The target is dynein light chain from Alveolata.

Target sequence: MGESSTSREFQLPAVVAKGVDMSRERAAFAVEAAKKGYIALLKNDLKYWQEAAQMLKEEFDASFGGSWHVIVGQHFGAYVTHEAKQMIYIAIGPVHFLIYRHG

Starting minibinder: GSFKEQLQNLGLDTSNINEEEAEQLHGLIVKAAEAFRKVYEAGGEDEELEEIAEKKFAEGLEAFKYYFPGYDEETSYDYVEFFVNRAMYSLEDQ

Co-folded model of the target and the binder:
Amino acid sequence: MGESSTSREFQLPAVVAKGVDMSRERAAFAVEAAKKGYIALLKNDLKYWQEAAQMLKEEFDASFGGSWHVIVGQHFGAYVTHEAKQMIYIAIGPVHFLIYRHG
Amino acid sequence: GSFKEQLQNLGLDTSNINEEEAEQLHGLIVKAAEAFRKVYEAGGEDEELEEIAEKKFAEGLEAFKYYFPGYDEETSYDYVEFFVNRAMYSLEDQ
């Protein structure tokens, strides 16, 4: 019998931090937030990339204050002005998350 | 909604796939998900089940690439993996 392996939860795709300018602790928070957004898209709780972006932005604004910006989508190029140590770029499968603070 | 609608909601260009074709693609994805579920339930040590699951995934990937030829191999793989995982999650919830 599949022990914990039949727990109704399959392995997520690898979470890849493609760019990190962020403290270790805040980066870990970002990874967990991105996982939540990915799971919500996977479960069809969110229908559009923008809804995941809103979810993450609200969580970061509430947790850390300031003006956070989130871009969610598939492959994109970005070059943004951001506060030092307040930017991370994460990929989970086809879903890419750019999270940064500015303003 | 339909599988075509799901593709549209995630931003894929569905101009070259109709509702029936989208359901056929979805069927291949579900068959791959069912096959991977069997591999998982067997503890991952059944090589025959793994071969079957990999063939079903490849069939879904080939169909996806046929309808969405503008994506590279990695992107196509990532989308098919996403939909297979979604299907596995839905099967587990039954």

The structures here are computed, so read every effect on binding as a prediction rather than a measurement.

The first mutant pairs D78E with Y79W in binder helix 4. D78 rests against target G93 and P94, while Y79 touches P94 and hydrogen-bonds to target Q74. Together, the substitutions are predicted to tighten binding. The pose shifts, E78 keeps the same partners, and W79 gives up the hydrogen bond but adds target W49 to its contacts, while binder Y71 now bonds to Q74. Broader packing may help, though neither substitution can be credited alone. This becomes the template, the best design so far, on which further mutants are built.

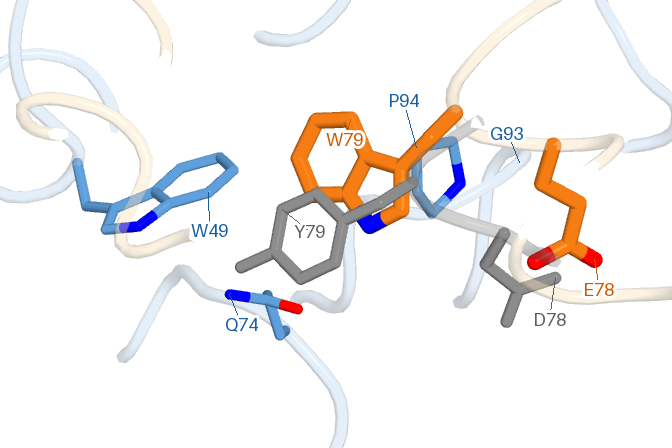
D78E and Y79W beside target W49, Q74, G93 and P94, with old side chains gray, new ones orange and target residues blue. These views use one predicted model apiece and draw its polar contacts as dashes; the text follows the consensus of the predictions, so the two can differ.

F36Y adds a hydroxyl to a helix 2 residue with no stable target contact. The predicted verdict is neutral, so the template stands. Y36 finds no lasting partner either, which probably explains the result, although binder M88 picks up target F10.

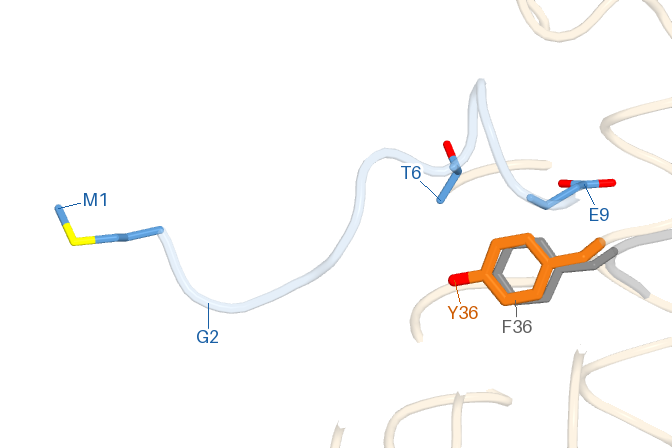
F36Y with target M1, G2, T6 and E9.

Y40S, also in helix 2, removes a ring that lies against target loop residues E9 and F10. It is expected to leave binding about as is, and Y40 stays. Serine loses both contacts and the pose moves, suggesting that this packing contributes little.

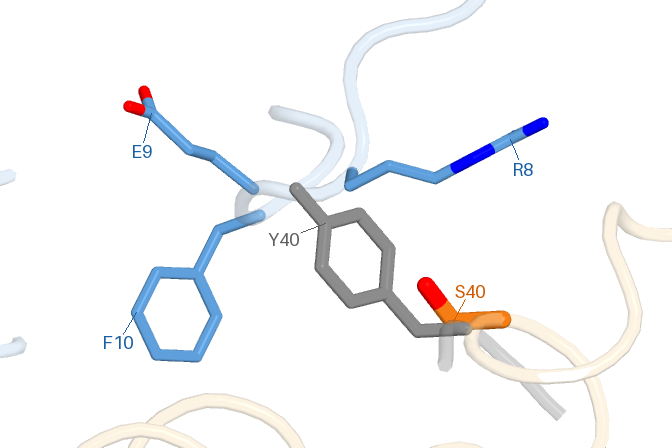
Y40S with target R8, E9 and F10.

In helix 1, L10K replaces a leucine that leans on target W49 and makes backbone hydrogen bonds to W49 and Q74. Built into the template, it loosens predicted binding and is dropped. K10 still touches W49 and bonds to the backbone of target K47, but the pose shifts, the backbone bond to W49 goes, and binder F82 leaves target L41. A charged side chain may fit this hydrophobic spot poorly.

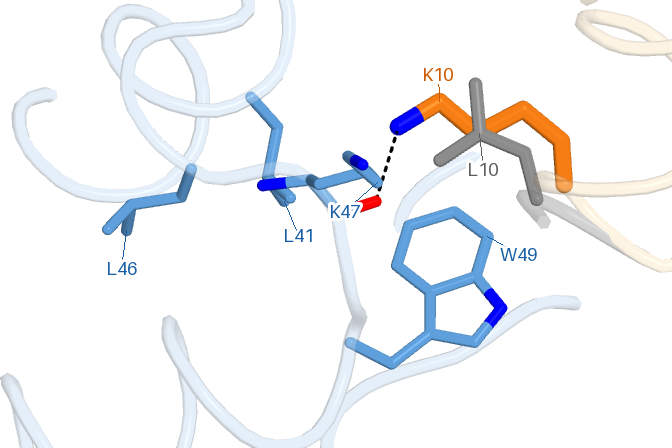
L10K with target L41, L46, K47 and W49.

L10F puts an aromatic ring in place of that same leucine against target W49. The computed verdict is neutral, and L10 remains. Despite a shifted pose and a lost bond from binder R86 to the backbone of target L42, the phenylalanine keeps the W49 packing and both backbone bonds. There seems to be room for a larger hydrophobe.

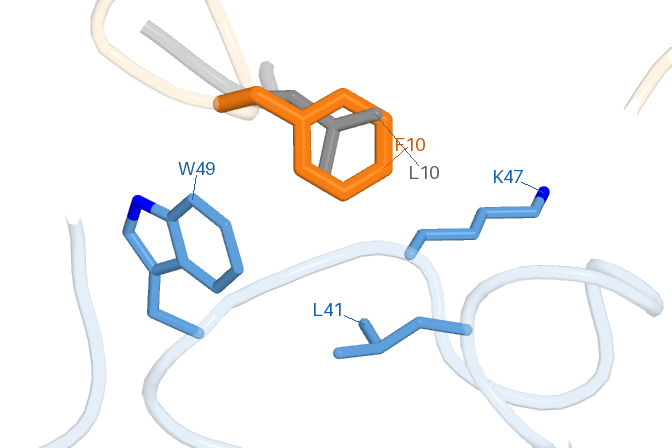
L10F with target L41, K47 and W49.

F36L returns to the helix 2 phenylalanine that has no regular partner on the target. Binding is expected to stay much the same, so the template is unchanged. Leucine also makes no persistent contact, consistent with a position outside the main interface.

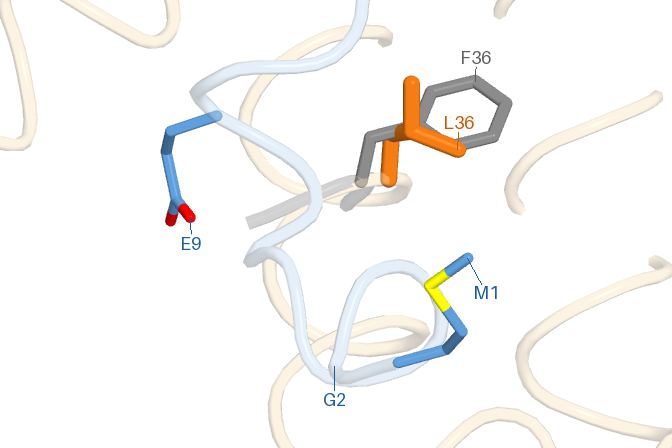
F36L with target M1, G2 and E9.

The next mutant combines F36L, at that peripheral site, with L10V, at the leucine against target W49. On the template, the pair loosens modeled binding and is discarded. In the shifted pose, L36 reaches target R8, while V10 touches W49 without the backbone bond to it. Binder N9 and F82 lose target Y48 and L41, respectively. Since F36L alone is neutral, the shorter, beta-branched valine is the likelier cause.

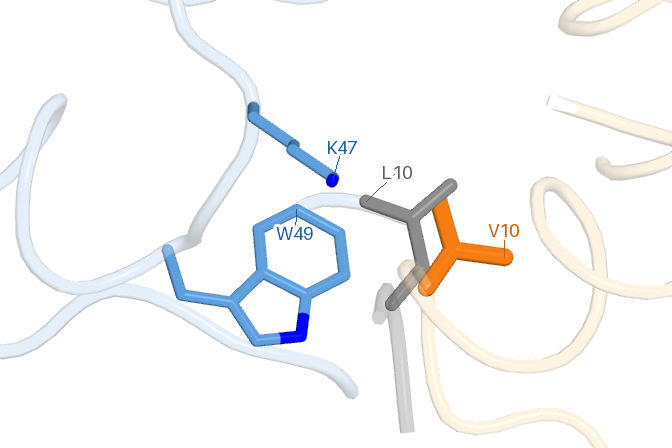
L10V with target K47 and W49.

E78N swaps the helix 4 glutamate lying over target G93 and P94 for a shorter, uncharged amide. The binding prediction is unfavorable, so E78 stays. N78 touches the same residues in a shifted pose, so the contacts do not explain the loss. Length or charge could matter.

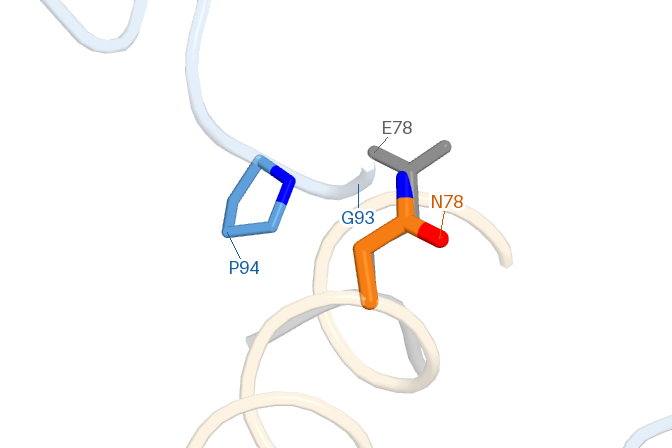
E78N with target G93 and P94.

Farther along helix 4, N85L replaces an asparagine that sits against target L42. It is expected to improve binding, and it joins the template. L85 keeps L42 and adds target P13, while binder M88 and E92 gain contact with target F10. Leucine plausibly suits the nonpolar surface of P13 and L42 better than an amide, which is costly to bury without a hydrogen-bond partner.

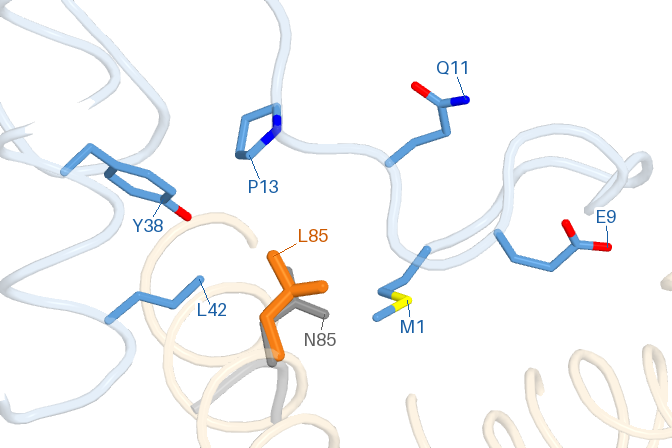
N85L with target Q11, P13, Y38 and L42.

Y40K puts a flexible, positive side chain where tyrosine meets target E9 and F10. Introduced into the new template, it preserves predicted binding and is not kept. K40 only grazes F10, the pose moves, and binder E92 loses F10 as well. Again, the ring looks dispensable.

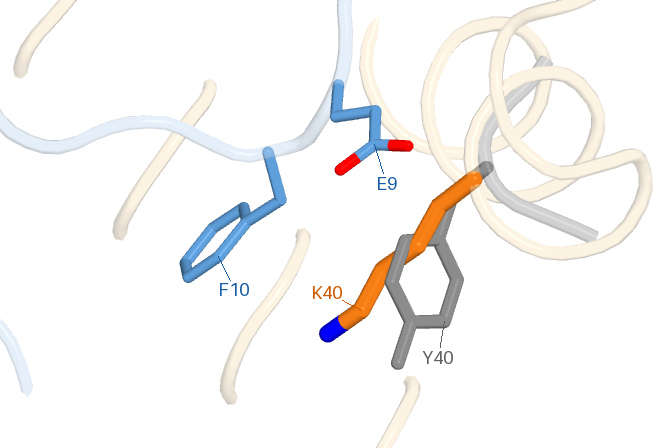
Y40K with target E9 and F10.

E50M changes a helix 3 glutamate that just brushes target T6. The modeled verdict is neutral, and E50 is retained. M50 has no settled contact, while binder L85 gains target L12 and binder E92 loses target F10. Position 50 is probably too peripheral for a hydrophobe to pay off.

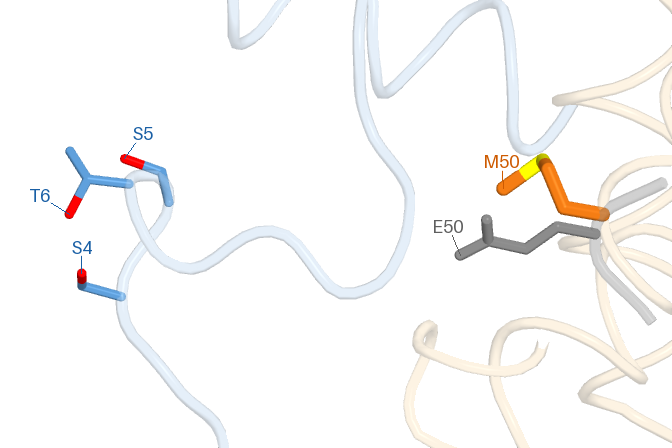
E50M with target S4, S5 and T6.

G11D adds a side chain in the loop after helix 1, where glycine hydrogen-bonds to target Q74 through its backbone. Binding is expected to improve, and D11 enters the template. Aspartate keeps that bond and adds one to target W49, while binder F82 gains target V95. The extra hydrogen bond likely helps secure the loop beside binder L10.

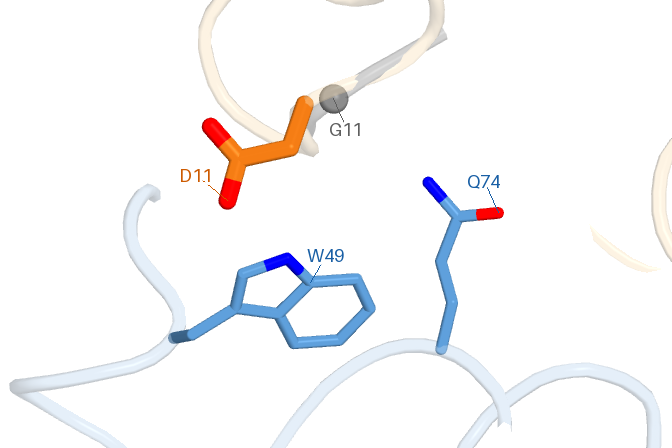
G11D with target W49 and Q74.

F82W and E92I come together in helix 4. F82 nestles among target Y38, L41, L42, P94 and V95, whereas E92 only skims target T6, R8 and F10. Placed in the template, the pair is predicted to loosen binding greatly and is rejected. W82 keeps the same neighbors and I92 rests on R8 and F10, but binder R86 stops packing against target N44. The bulkier indole may crowd the pocket, although this mutant does not separate the two substitutions.

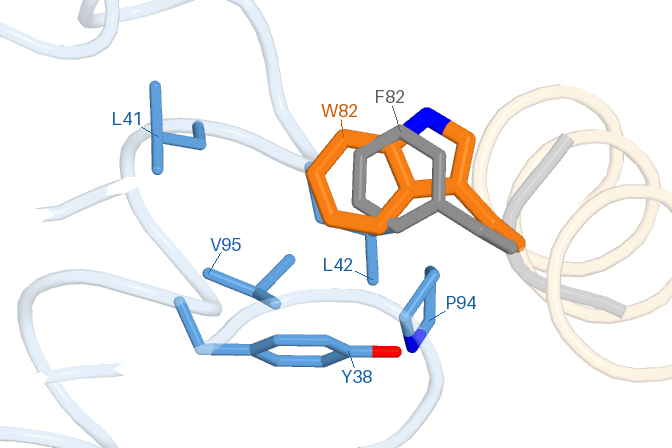
F82W with target Y38, L41, L42, P94 and V95.

M88I with E92L alters the methionine against target F10 and the glutamate that lightly touches T6, R8 and F10. The computed verdict is neutral, and neither is carried forward. I88 holds on to F10, L92 has no steady partner, and binder Y89 loses its packing on F10. This end of the helix appears tolerant.

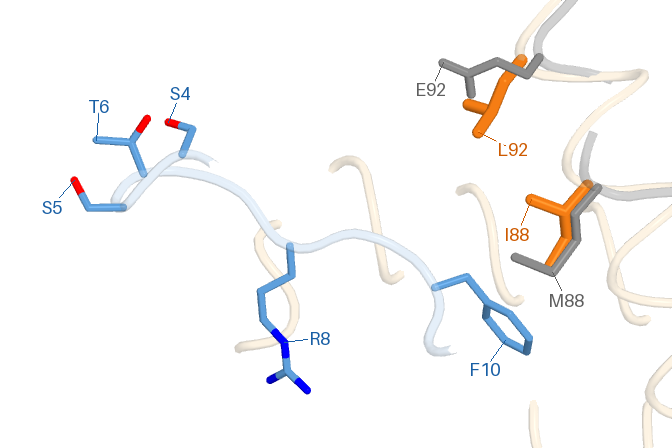
M88I and E92L with target T6, R8 and F10.

Y40D puts an acid in place of the tyrosine, which in this template contacts target R8 and F10. It is expected to leave binding roughly unchanged, so Y40 stays. D40 meets target E9 in a shifted pose. Binder F36, F57 and E81 gain target F10, while binder Y89 loses it and F82 loses target V95. These changes may offset one another.

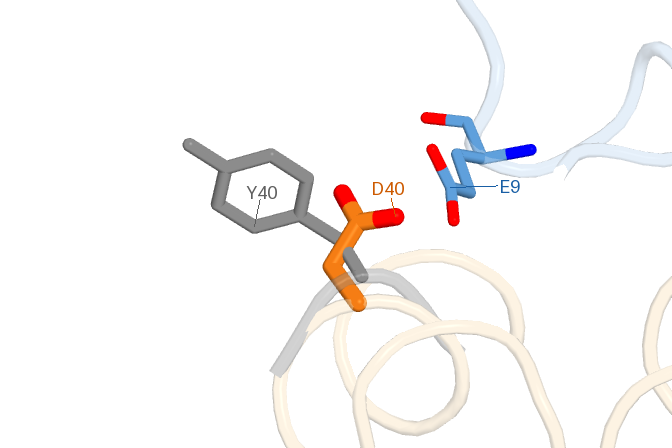
Y40D with target E9, the old binder laid onto the new pose.

W79Y and R86L both fall in helix 4. W79 lies against target W49, Q74 and P94, while R86 touches target L42 and N44 and hydrogen-bonds to N44 and the L41 backbone. Engineered into the template, they sharply loosen predicted binding and are dropped. Y79 bonds to Q74 but loses W49, L86 keeps only L42, and binder D11 loses its bond to W49. Leucine cannot replace arginine's hydrogen bonds, a plausible cause, but either substitution could contribute.

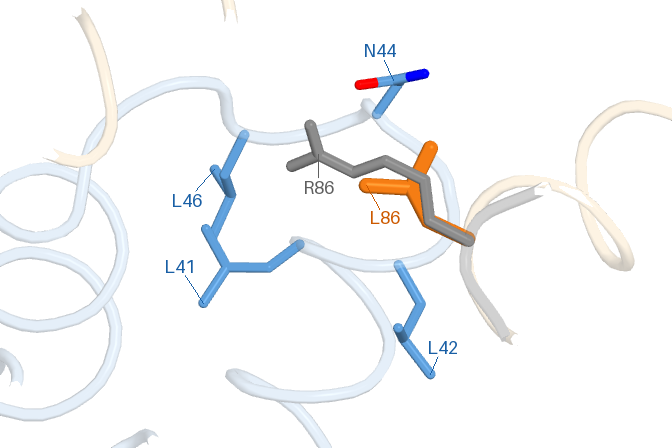
R86L with target L41, L42, N44 and L46.

D11S shortens the loop aspartate that bonds to target W49 and, through its backbone, Q74. The binding prediction is neutral, and D11 remains. Serine makes both bonds too, suggesting that hydrogen bonding matters more here than negative charge.

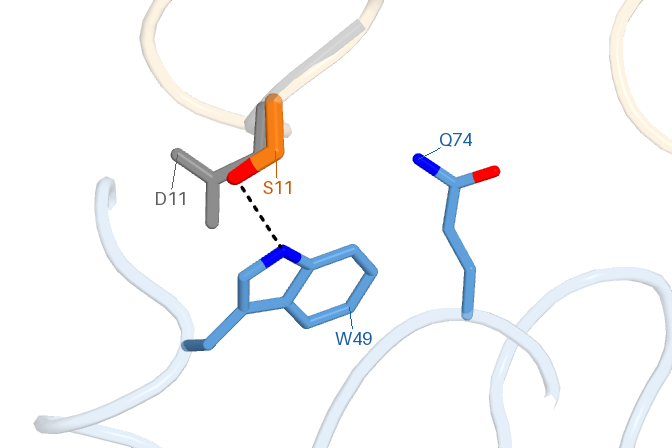
D11S with target W49 and Q74.

W79F trims the ring that spans target W49, Q74 and P94. Binding is expected to hold about level, and the template keeps W79. F79 retains Q74 and P94 but loses W49, while binder Y71 adds packing against Q74. Reaching W49 from this position therefore seems optional.

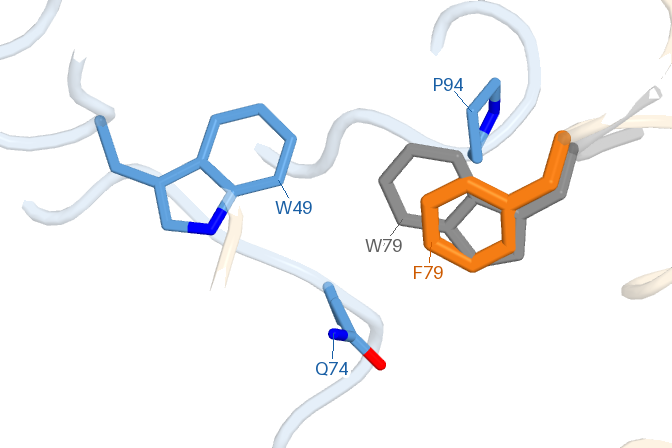
W79F with target W49, Q74 and P94.

The best design overall carries G11D, D78E, Y79W and N85L. It is predicted to bind far better than the start, with a confidently modeled interface.

Final sequence: GSFKEQLQNLDLDTSNINEEEAEQLHGLIVKAAEAFRKVYEAGGEDEELEEIAEKKFAEGLEAFKYYFPGYDEETSYEWVEFFVLRAMYSLEDQ

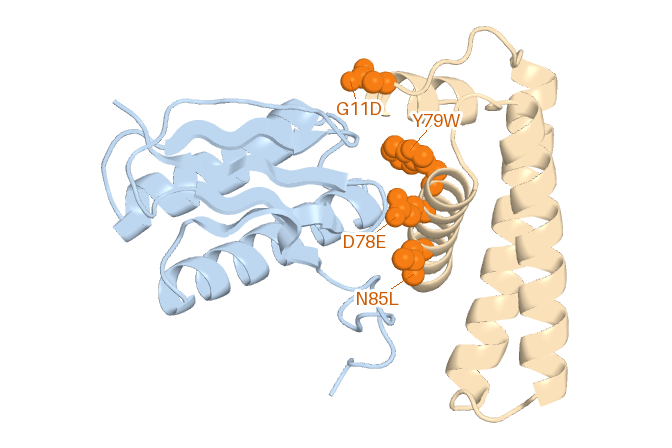
The final complex, with the target pale blue, the binder pale orange and side chains that differ from the start as orange spheres.

The predictions favor a binder that lays helix 4 across the target's hydrophobic patch, with F82 among target Y38, L41, L42, P94 and V95, and leucine at 85 against target P13 and L42. Near target P94, they prefer glutamate to asparagine at binder position 78 and accept tryptophan or phenylalanine at 79. Binder R86 supplies hydrogen bonds to target N44 and the L41 backbone. A second anchor, at target W49 and Q74, does best with leucine or phenylalanine at binder position 10 and a small hydrogen-bonding residue, aspartate or serine, at 11.

The models argue against lysine, and probably valine, at binder position 10. They strongly disfavor F82W with E92I and W79Y with R86L, so keeping F82 and R86 is the cautious choice. The substitutions tried at binder positions 36, 40 and 50, and M88I with E92L, make little predicted difference by themselves.